Engineer: The target is a type 1 periplasmic binding fold superfamily protein from Bacteroidota, possibly just one domain of it: MKTENTILKNIKKASLIALSSIALISCSDDDDAPEAINDEEVITTVIIELTPQAGGTAVTLMSKDDDGTNGPNAPVVTVENLAANTTYNGTITLLNETESPAEDITLEVEEEDDEHQFFYTVSGAISGTEYTDIDEDGNPVGITFTLSTGDAGAATLGVTLRHEPKKPNDGTTADAGGATDVEQTFSFDVE

The starting design is a 63-residue minibinder: QLDYDEIMEIMLKSENWREFAQALFKKAKDPDDFEFIQLFYKEFRKLQKKRRKRRKEKKEKKQ

Predicted complex (target, then binder):
Amino acid sequence: MKTENTILKNIKKASLIALSSIALISCSDDDDAPEAINDEEVITTVIIELTPQAGGTAVTLMSKDDDGTNGPNAPVVTVENLAANTTYNGTITLLNETESPAEDITLEVEEEDDEHQFFYTVSGAISGTEYTDIDEDGNPVGITFTLSTGDAGAATLGVTLRHEPKKPNDGTTADAGGATDVEQTFSFDVE
Amino acid sequence: QLDYDEIMEIMLKSENWREFAQALFKKAKDPDDFEFIQLFYKEFRKLQKKRRKRRKEKKEKKQ
Repeated sequence: MKTENTILKNIKKASLIALSSIALISCSDDDDAPEAINDEEVITTVIIELTPQAGGTAVTLMSKDDDGTNGPNAPVVTVENLAANTTYNGTITLLNETESPAEDITLEVEEEDDEHQFFYTVSGAISGTEYTDIDEDGNPVGITFTLSTGDAGAATLGVTLRHEPKKPNDGTTADAGGATDVEQTFSFDVE
Repeated sequence: QLDYDEIMEIMLKSENWREFAQALFKKAKDPDDFEFIQLFYKEFRKLQKKRRKRRKEKKEKKQ
């Protein structure tokens, strides 16, 4: 019996069980916000969580902009330093915290994964990133990714979310086009 | 190597791909464990589409 066949067999069993036990996804939110007529997504919060593949404490990069784009204050950015010569598993979360409870905008990206892509740019002591998710057409999305560090030094990680990019593309926003939903850069140290 | 039943429990508890991936990252300690993440993506997306369809059908049957 080949390992891949065993994994596929197990996935099919799980899918069948999950379907039959579709208990109630609690959609009991009584949010009738028919008066919410804003066509634009509001993204106040960007969170990147990085977990070392070899185990250890995850680190968090966070940007909070409670004022929105027109406020007098810059976003509050919180970073943690990364370890040198380490590969991390990354996830990104986008929130609208002007609502209570906060709206998880990342869910919209997941649901429309063929119409969205995150683009990661790096400088300094980060050696690279790689996508670890795919959309329904087999193209990258970027809700999950890997990030590898080099020798100690200063580093940046930039993230840009594009809506309706050309997919596939060469991994750059210039080739992908589309409209920018959010853009944030984090500065930190690798040590 | 991660246990099949444990992976399925995590999948059923997770409301979205990100939650599923994060829960796996906490349990996996071997690079080979991460080879499975893309294999589960397609199954997780199918589950999410069915969850959305059931929510929509319940809304339409709300008389």

Where does it sit?

Analyst: Its second helix lies across target strands bearing E49, T51, N89, T91 and T144. Its third runs past the target's T132–I134 loop and acidic E111, D113 and E136. All structures and binding changes here are computed predictions, not measurements. The parent is always the best design so far.

Engineer: Binder Y4 has no steady contact, while Y41 rests on target D133 and I134 and hydrogen-bonds to the I134 backbone. Is Y4V+Y41F a gain or a loss?

Analyst: A large predicted loss, with no reliable placement on the target. Phenylalanine lacks tyrosine's hydrogen-bonding hydroxyl, which may matter, but Y4V could also contribute.

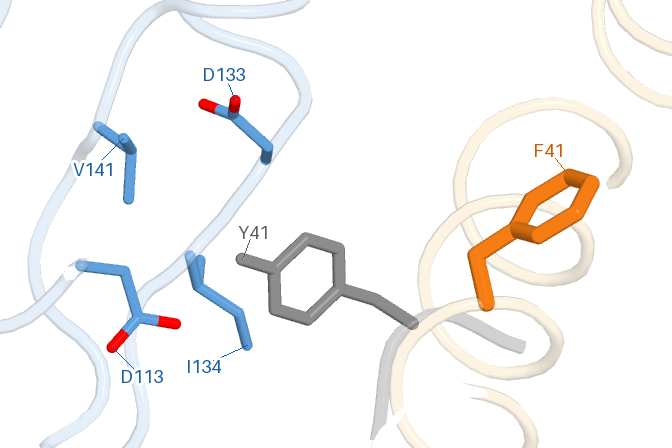
Y41F on the parent's pose near target D133 and I134, with the old side chain gray, the new orange and target residues blue. The close-ups each come from a single predicted structure, whose polar contacts are dashed; some don't hold up in repeat predictions, and the text doesn't count them.

Engineer: Binder R18 touches target T91, T93 and I143, hydrogen-bonds to T93 and T106, and forms a salt bridge with D104. Y4 and E43 have no steady contacts. Does Y4L+R18L+E43W reduce affinity?

Analyst: Yes, predicted affinity falls sharply, and the docking becomes uncertain. Leucine cannot make arginine's polar bonds, but no single substitution can be blamed.

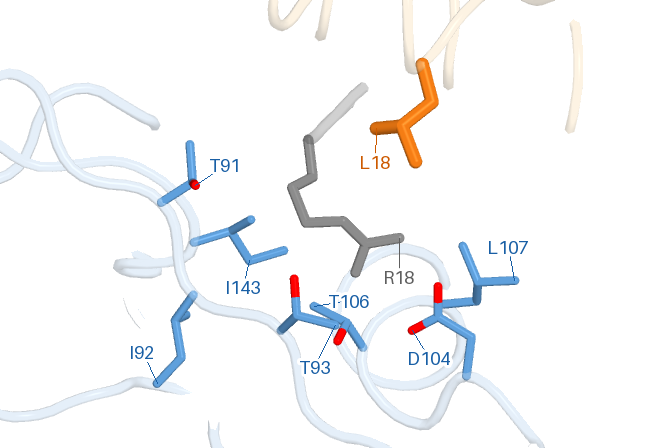
R18L on the parent's pose near target T91, T93, D104 and T106.

Engineer: Take Y41L alone, at the tyrosine against target D133 and I134. Does it retain, exceed or fall short of the parent's binding?

Analyst: It is predicted to fall short, without a dependable pose. Leucine gives up both ring and hydroxyl, so the target loop probably benefits from one or both.

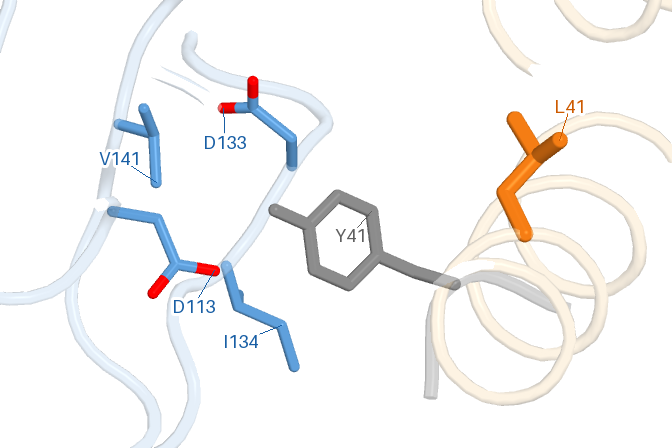
Y41L on the parent's pose beside target D133 and I134.

Engineer: Binder W17 lies against target E110, I143 and T144, hydrogen-bonding to T144 and, through its backbone, to E110. Would W17L disrupt binding?

Analyst: Yes, modelled binding weakens, and no clear pose emerges. This parent may depend on the indole's broad surface or its hydrogen bond.

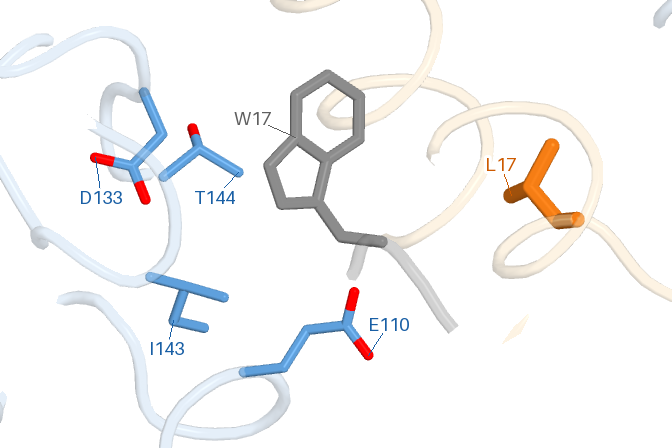
W17L on the parent's pose among target E110, D133, I143 and T144.

Engineer: Binder E43 has no steady contact, and R45 forms a salt bridge with target D113. Is E43Y+R45N an improvement or a regression?

Analyst: Neither; predicted binding is on par, so the parent stays. In a shifted pose, Y43 meets target L19 and N45 hydrogen-bonds to D113. The salt bridge seems replaceable, though the added contacts may be compensating.

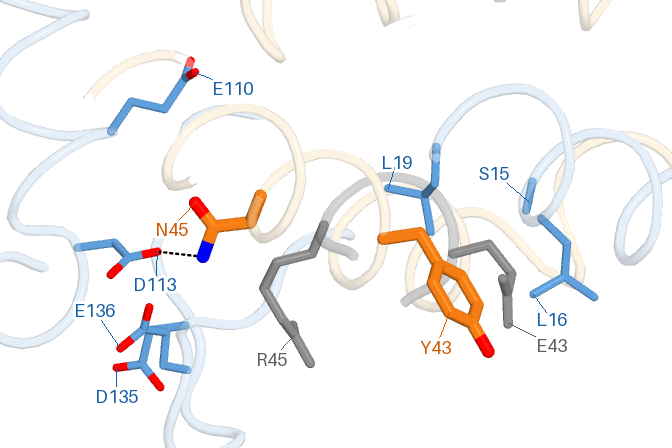
E43Y+R45N near target L19 and D113.

Engineer: Does R18V, replacing the arginine bonded to target T93, D104 and T106, make a better binder?

Analyst: Yes, a far better one by prediction, and it becomes the parent. The pose shifts, and V18 touches just target T91. Burying a long, charged side chain is costly, and a compact one may let the helix settle better. The earlier variant with leucine here carried two other substitutions, so it is no clean comparison.

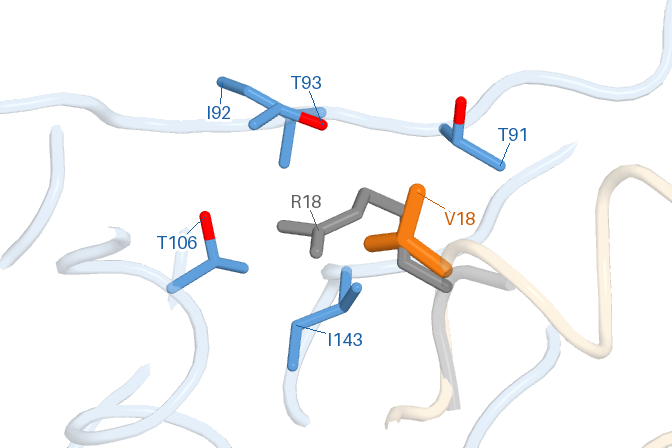
R18V near target T91, T93 and T106, with the old binder overlaid on the new pose.

Engineer: Binder K13 has no steady contact, N16 leans on target L107, and A21 grazes T91 and T144. Is K13E+N16S+A21S a gain or a loss?

Analyst: A predicted loss. E13 stays free, S16 only brushes target L107 and E110, and S21 still grazes the threonines. As the pose shifts, binder Q38 and K42 leave target I134. That may outweigh the contacts gained elsewhere, but the responsible substitution is unclear.

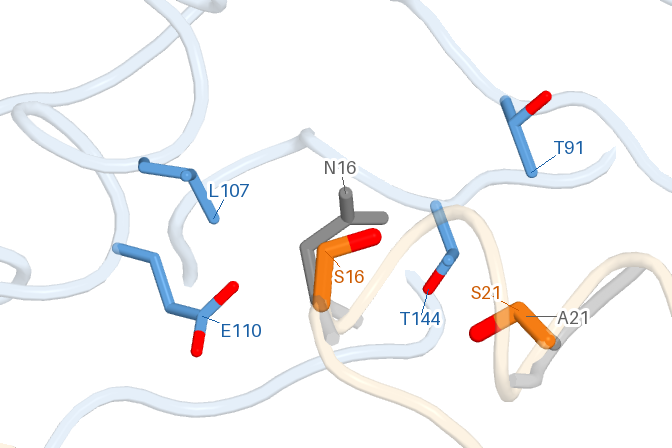
N16S and A21S near target T91, L107, E110 and T144.

Engineer: In this parent, binder Y41 hydrogen-bonds to target D113 and rests on D133 and I134. Does Y41L reduce affinity here?

Analyst: Yes, computed affinity drops steeply, and the binder finds no convincing position. Leucine cannot bond to the aspartate and offers the loop less surface, both plausible causes.

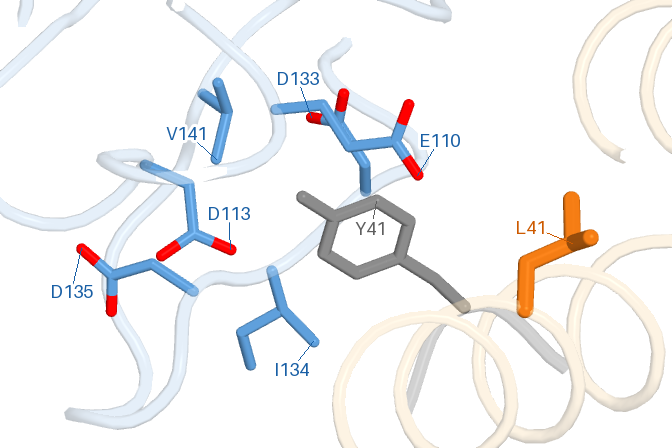
Y41L on the parent's pose near target D113, D133 and I134.

Engineer: Binder F25 covers target T51, N89 and T91. How does F25Y compare with the parent?

Analyst: Its predicted binding falls short. Y25 touches the same residues in a shifted pose, so the contacts do not explain it. Perhaps the added hydroxyl needs room and finds no partner.

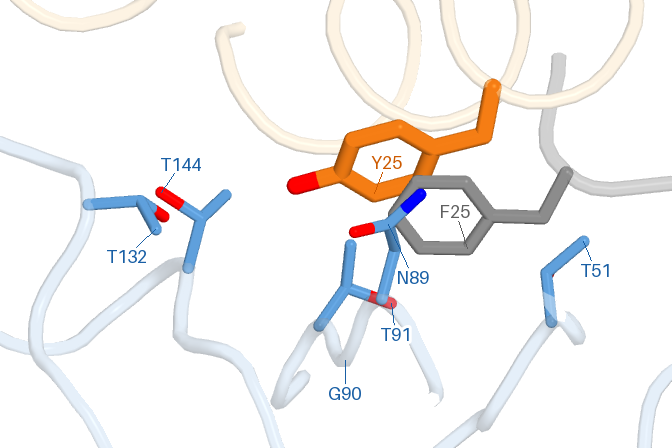
F25Y against target T51, N89 and T91.

Engineer: Binder W17 still contacts target E110, I143 and T144. Would W17L disrupt binding in this parent?

Analyst: No, modelled binding looks undisturbed, though the parent keeps tryptophan. L17 retains those contacts and the backbone bond to E110, losing the hydrogen bond to T144. Binder Y41 moves from target I134 toward T132 and T144, possibly compensating. A substitution's cost can depend on the rest of the design.

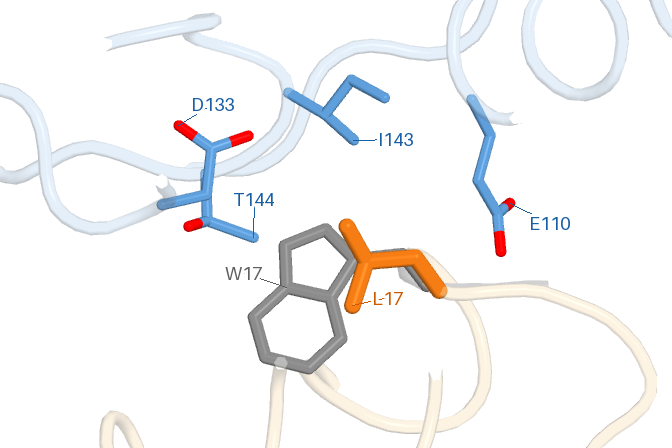
W17L among target E110, I143 and T144, with the old binder overlaid on the new pose.

Engineer: Binder Q22 hydrogen-bonds to target E49 and T91. Is Q22L an improvement or a regression?

Analyst: A large predicted regression. L22 touches T91 but makes neither bond, and the shifted binder loses contacts with target T51, I134 and T144. The amide probably helps position the helix on these polar strands.

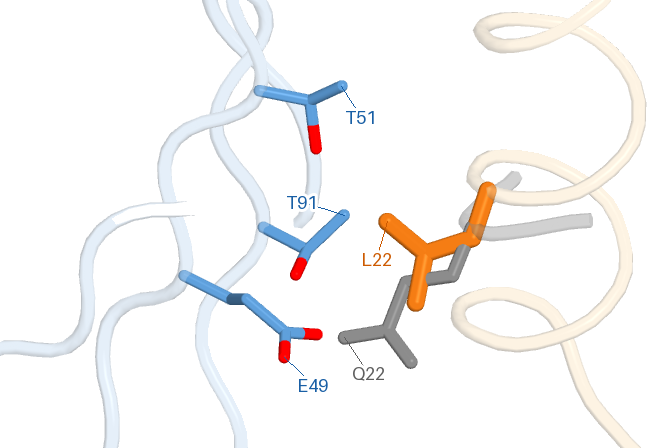
Q22L beside target E49, T51 and T91.

Engineer: Binder K29 has no steady contact, and Y41 engages target D113, D133 and I134. Does K29R+Y41L make a better binder?

Analyst: No, a much worse one by prediction. The binder docks differently, with R29 bonding backbone to backbone with target G56 and L41 making no steady contact. Y41L is the likely cause, given its effect alone.

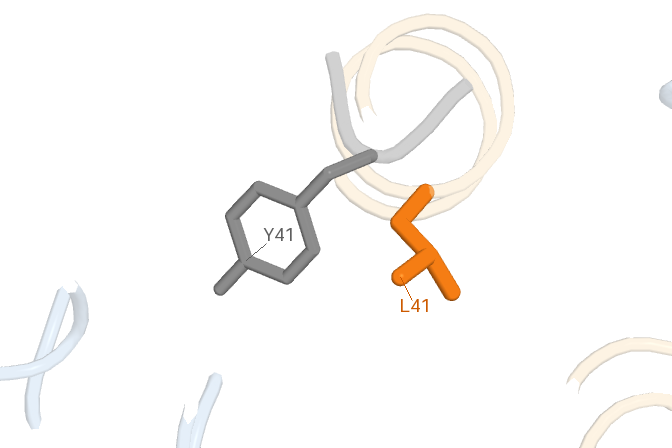
Y41L with the old binder overlaid on the new pose, and no target residue close enough to draw.

Engineer: Binder N16 touches target L107, F25 covers T51, N89 and T91, and K42 meets I134. Is N16S+F25N+K42I a gain or a loss?

Analyst: A predicted gain, and the new parent. S16 skims target L107 and E110, N25 touches T51 and hydrogen-bonds to N89, and I42 rests on I134. The pose shifts, costing some contacts, including binder Q22's bond to target E49. Pairing amide with amide and isoleucine with isoleucine makes chemical sense, but the credit cannot be divided.

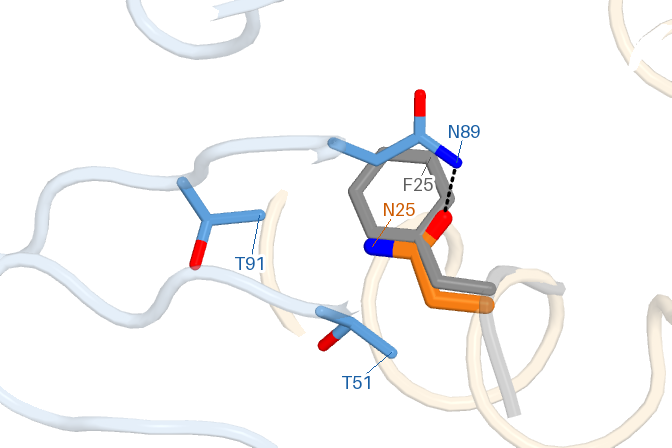
F25N near target T51, N89 and T91, with the old binder overlaid on the new pose.

Engineer: Binder K29 now grazes target Q53 and A54. R45 forms a salt bridge with D113, bonds to the I134 and D135 backbone, and touches E136. Does K29R+R45Q reduce affinity?

Analyst: No, predicted affinity increases, and this variant becomes the parent. R29 only skirts target Q53 through G55, while Q45 lies against D133 and keeps the I134 backbone bond. The pose shifts: binder Q22 regains its bond to target E49, and P31 and F34 reach A54 and Q53, though some contacts with the T132–I134 loop go. That reseating may explain the gain, and either substitution could drive it.

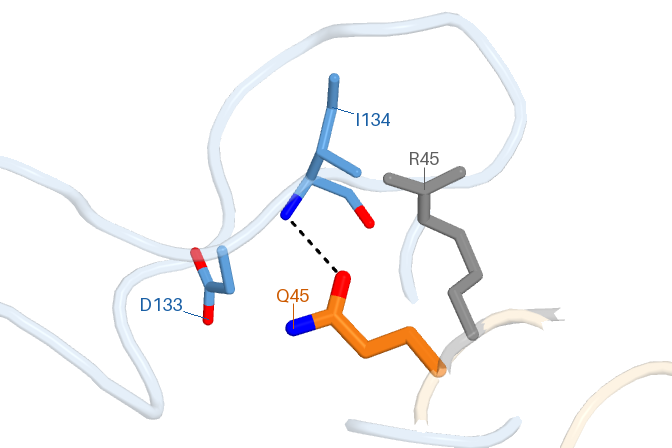
R45Q beside target D133 and I134, with the old binder overlaid on the new pose.

Engineer: Binder Q22 bonds to target E49 and T91, and P31 sits against Q53 and A54. How does Q22R+P31Y compare with the parent?

Analyst: Predicted binding falls far short, with no trustworthy pose. Arginine could pair with E49 but may be too long, while tyrosine replaces a compact proline at the start of a helix. Either could be responsible.

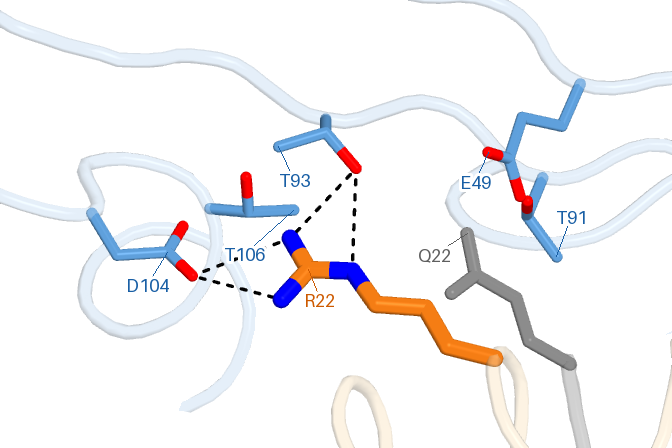
Q22R near target E49, T91 and T93.

Engineer: Binder L12 touches target I22, E15 grazes L107, and K46 has no steady contact. Would L12I+E15L+K46Q disrupt binding?

Analyst: Yes, modelled binding is badly disrupted, and the placement is unresolved. The old contacts explain little. Isoleucine's branching may suit the helix less well, or leucine may unsettle the binder's loop.

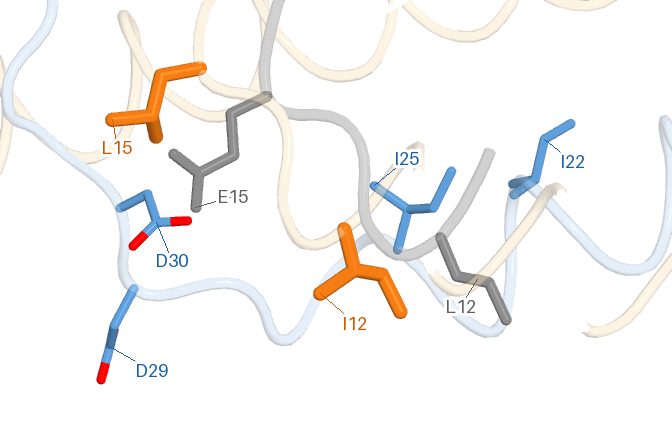
L12I and E15L with target I22, I25, D29 and D30.

Engineer: Binder M8 touches target I22, and I42 touches target I134. Is M8W+I42K an improvement or a regression?

Analyst: A predicted regression. Neither new residue holds a steady contact, and the shifted binder loses hydrogen bonds to target E49 and T132 while gaining one to N89. Two hydrophobic contacts disappear together, a likely cause, though their shares are unknown.

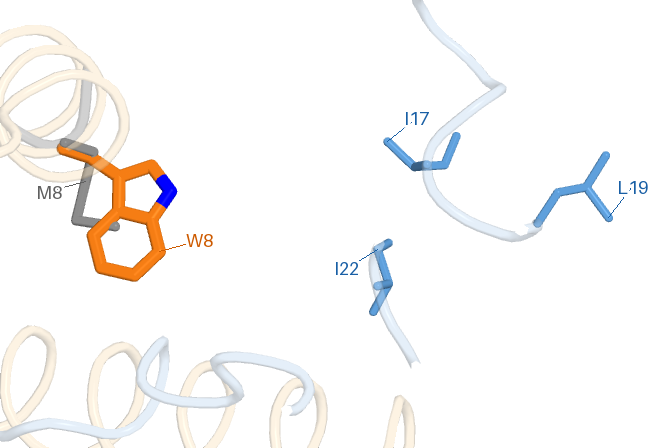
M8W near target I17, L19 and I22.

Engineer: Which design comes out best overall?

Analyst: The one carrying N16S+R18V+F25N+K29R+K42I+R45Q, with a confidently modelled interface and predicted binding far better than the start: QLDYDEIMEIMLKSESWVEFAQALNKKARDPDDFEFIQLFYIEFQKLQKKRRKRRKEKKEKKQ

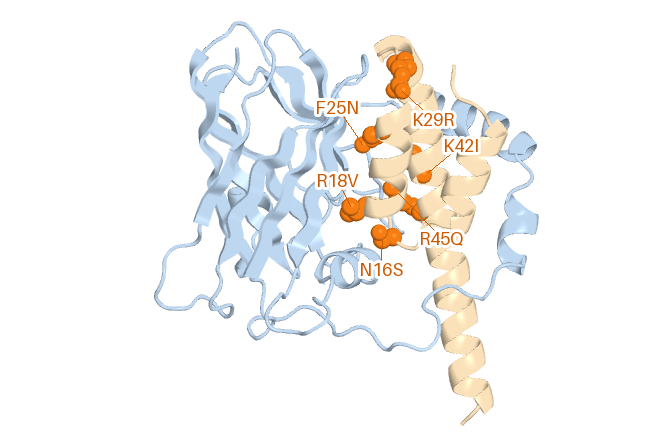
The final complex, with the target pale blue, the binder pale orange and side chains that differ from the start as orange spheres.

Engineer: So what does this target want from a binder?

Analyst: The predictions favor compact valine at binder position 18, glutamine at 22 to bond with target E49 and T91, and tyrosine at 41 against the target's T132 region. Tryptophan at 17 sits against target E110 and I143, with leucine tolerated only in a parent carrying V18.

With less certainty, since they arrive in combinations, they favor asparagine at binder position 25 beside target N89, isoleucine at 42 against I134, and glutamine at 45 toward that loop's backbone. In the final model, binder M8, M11, L12, F40 and L47 also cover the hydrophobic target residues I17, L19 and I22, while K49 and R52 pair with acidic D113, E110 and E111. Most of those binder positions are untested.

The predictions argue against leucine at binder positions 22 or 41 and tyrosine at 25. They also caution against keeping an arginine just for its salt bridge, since the best design does without those at both 18 and 45.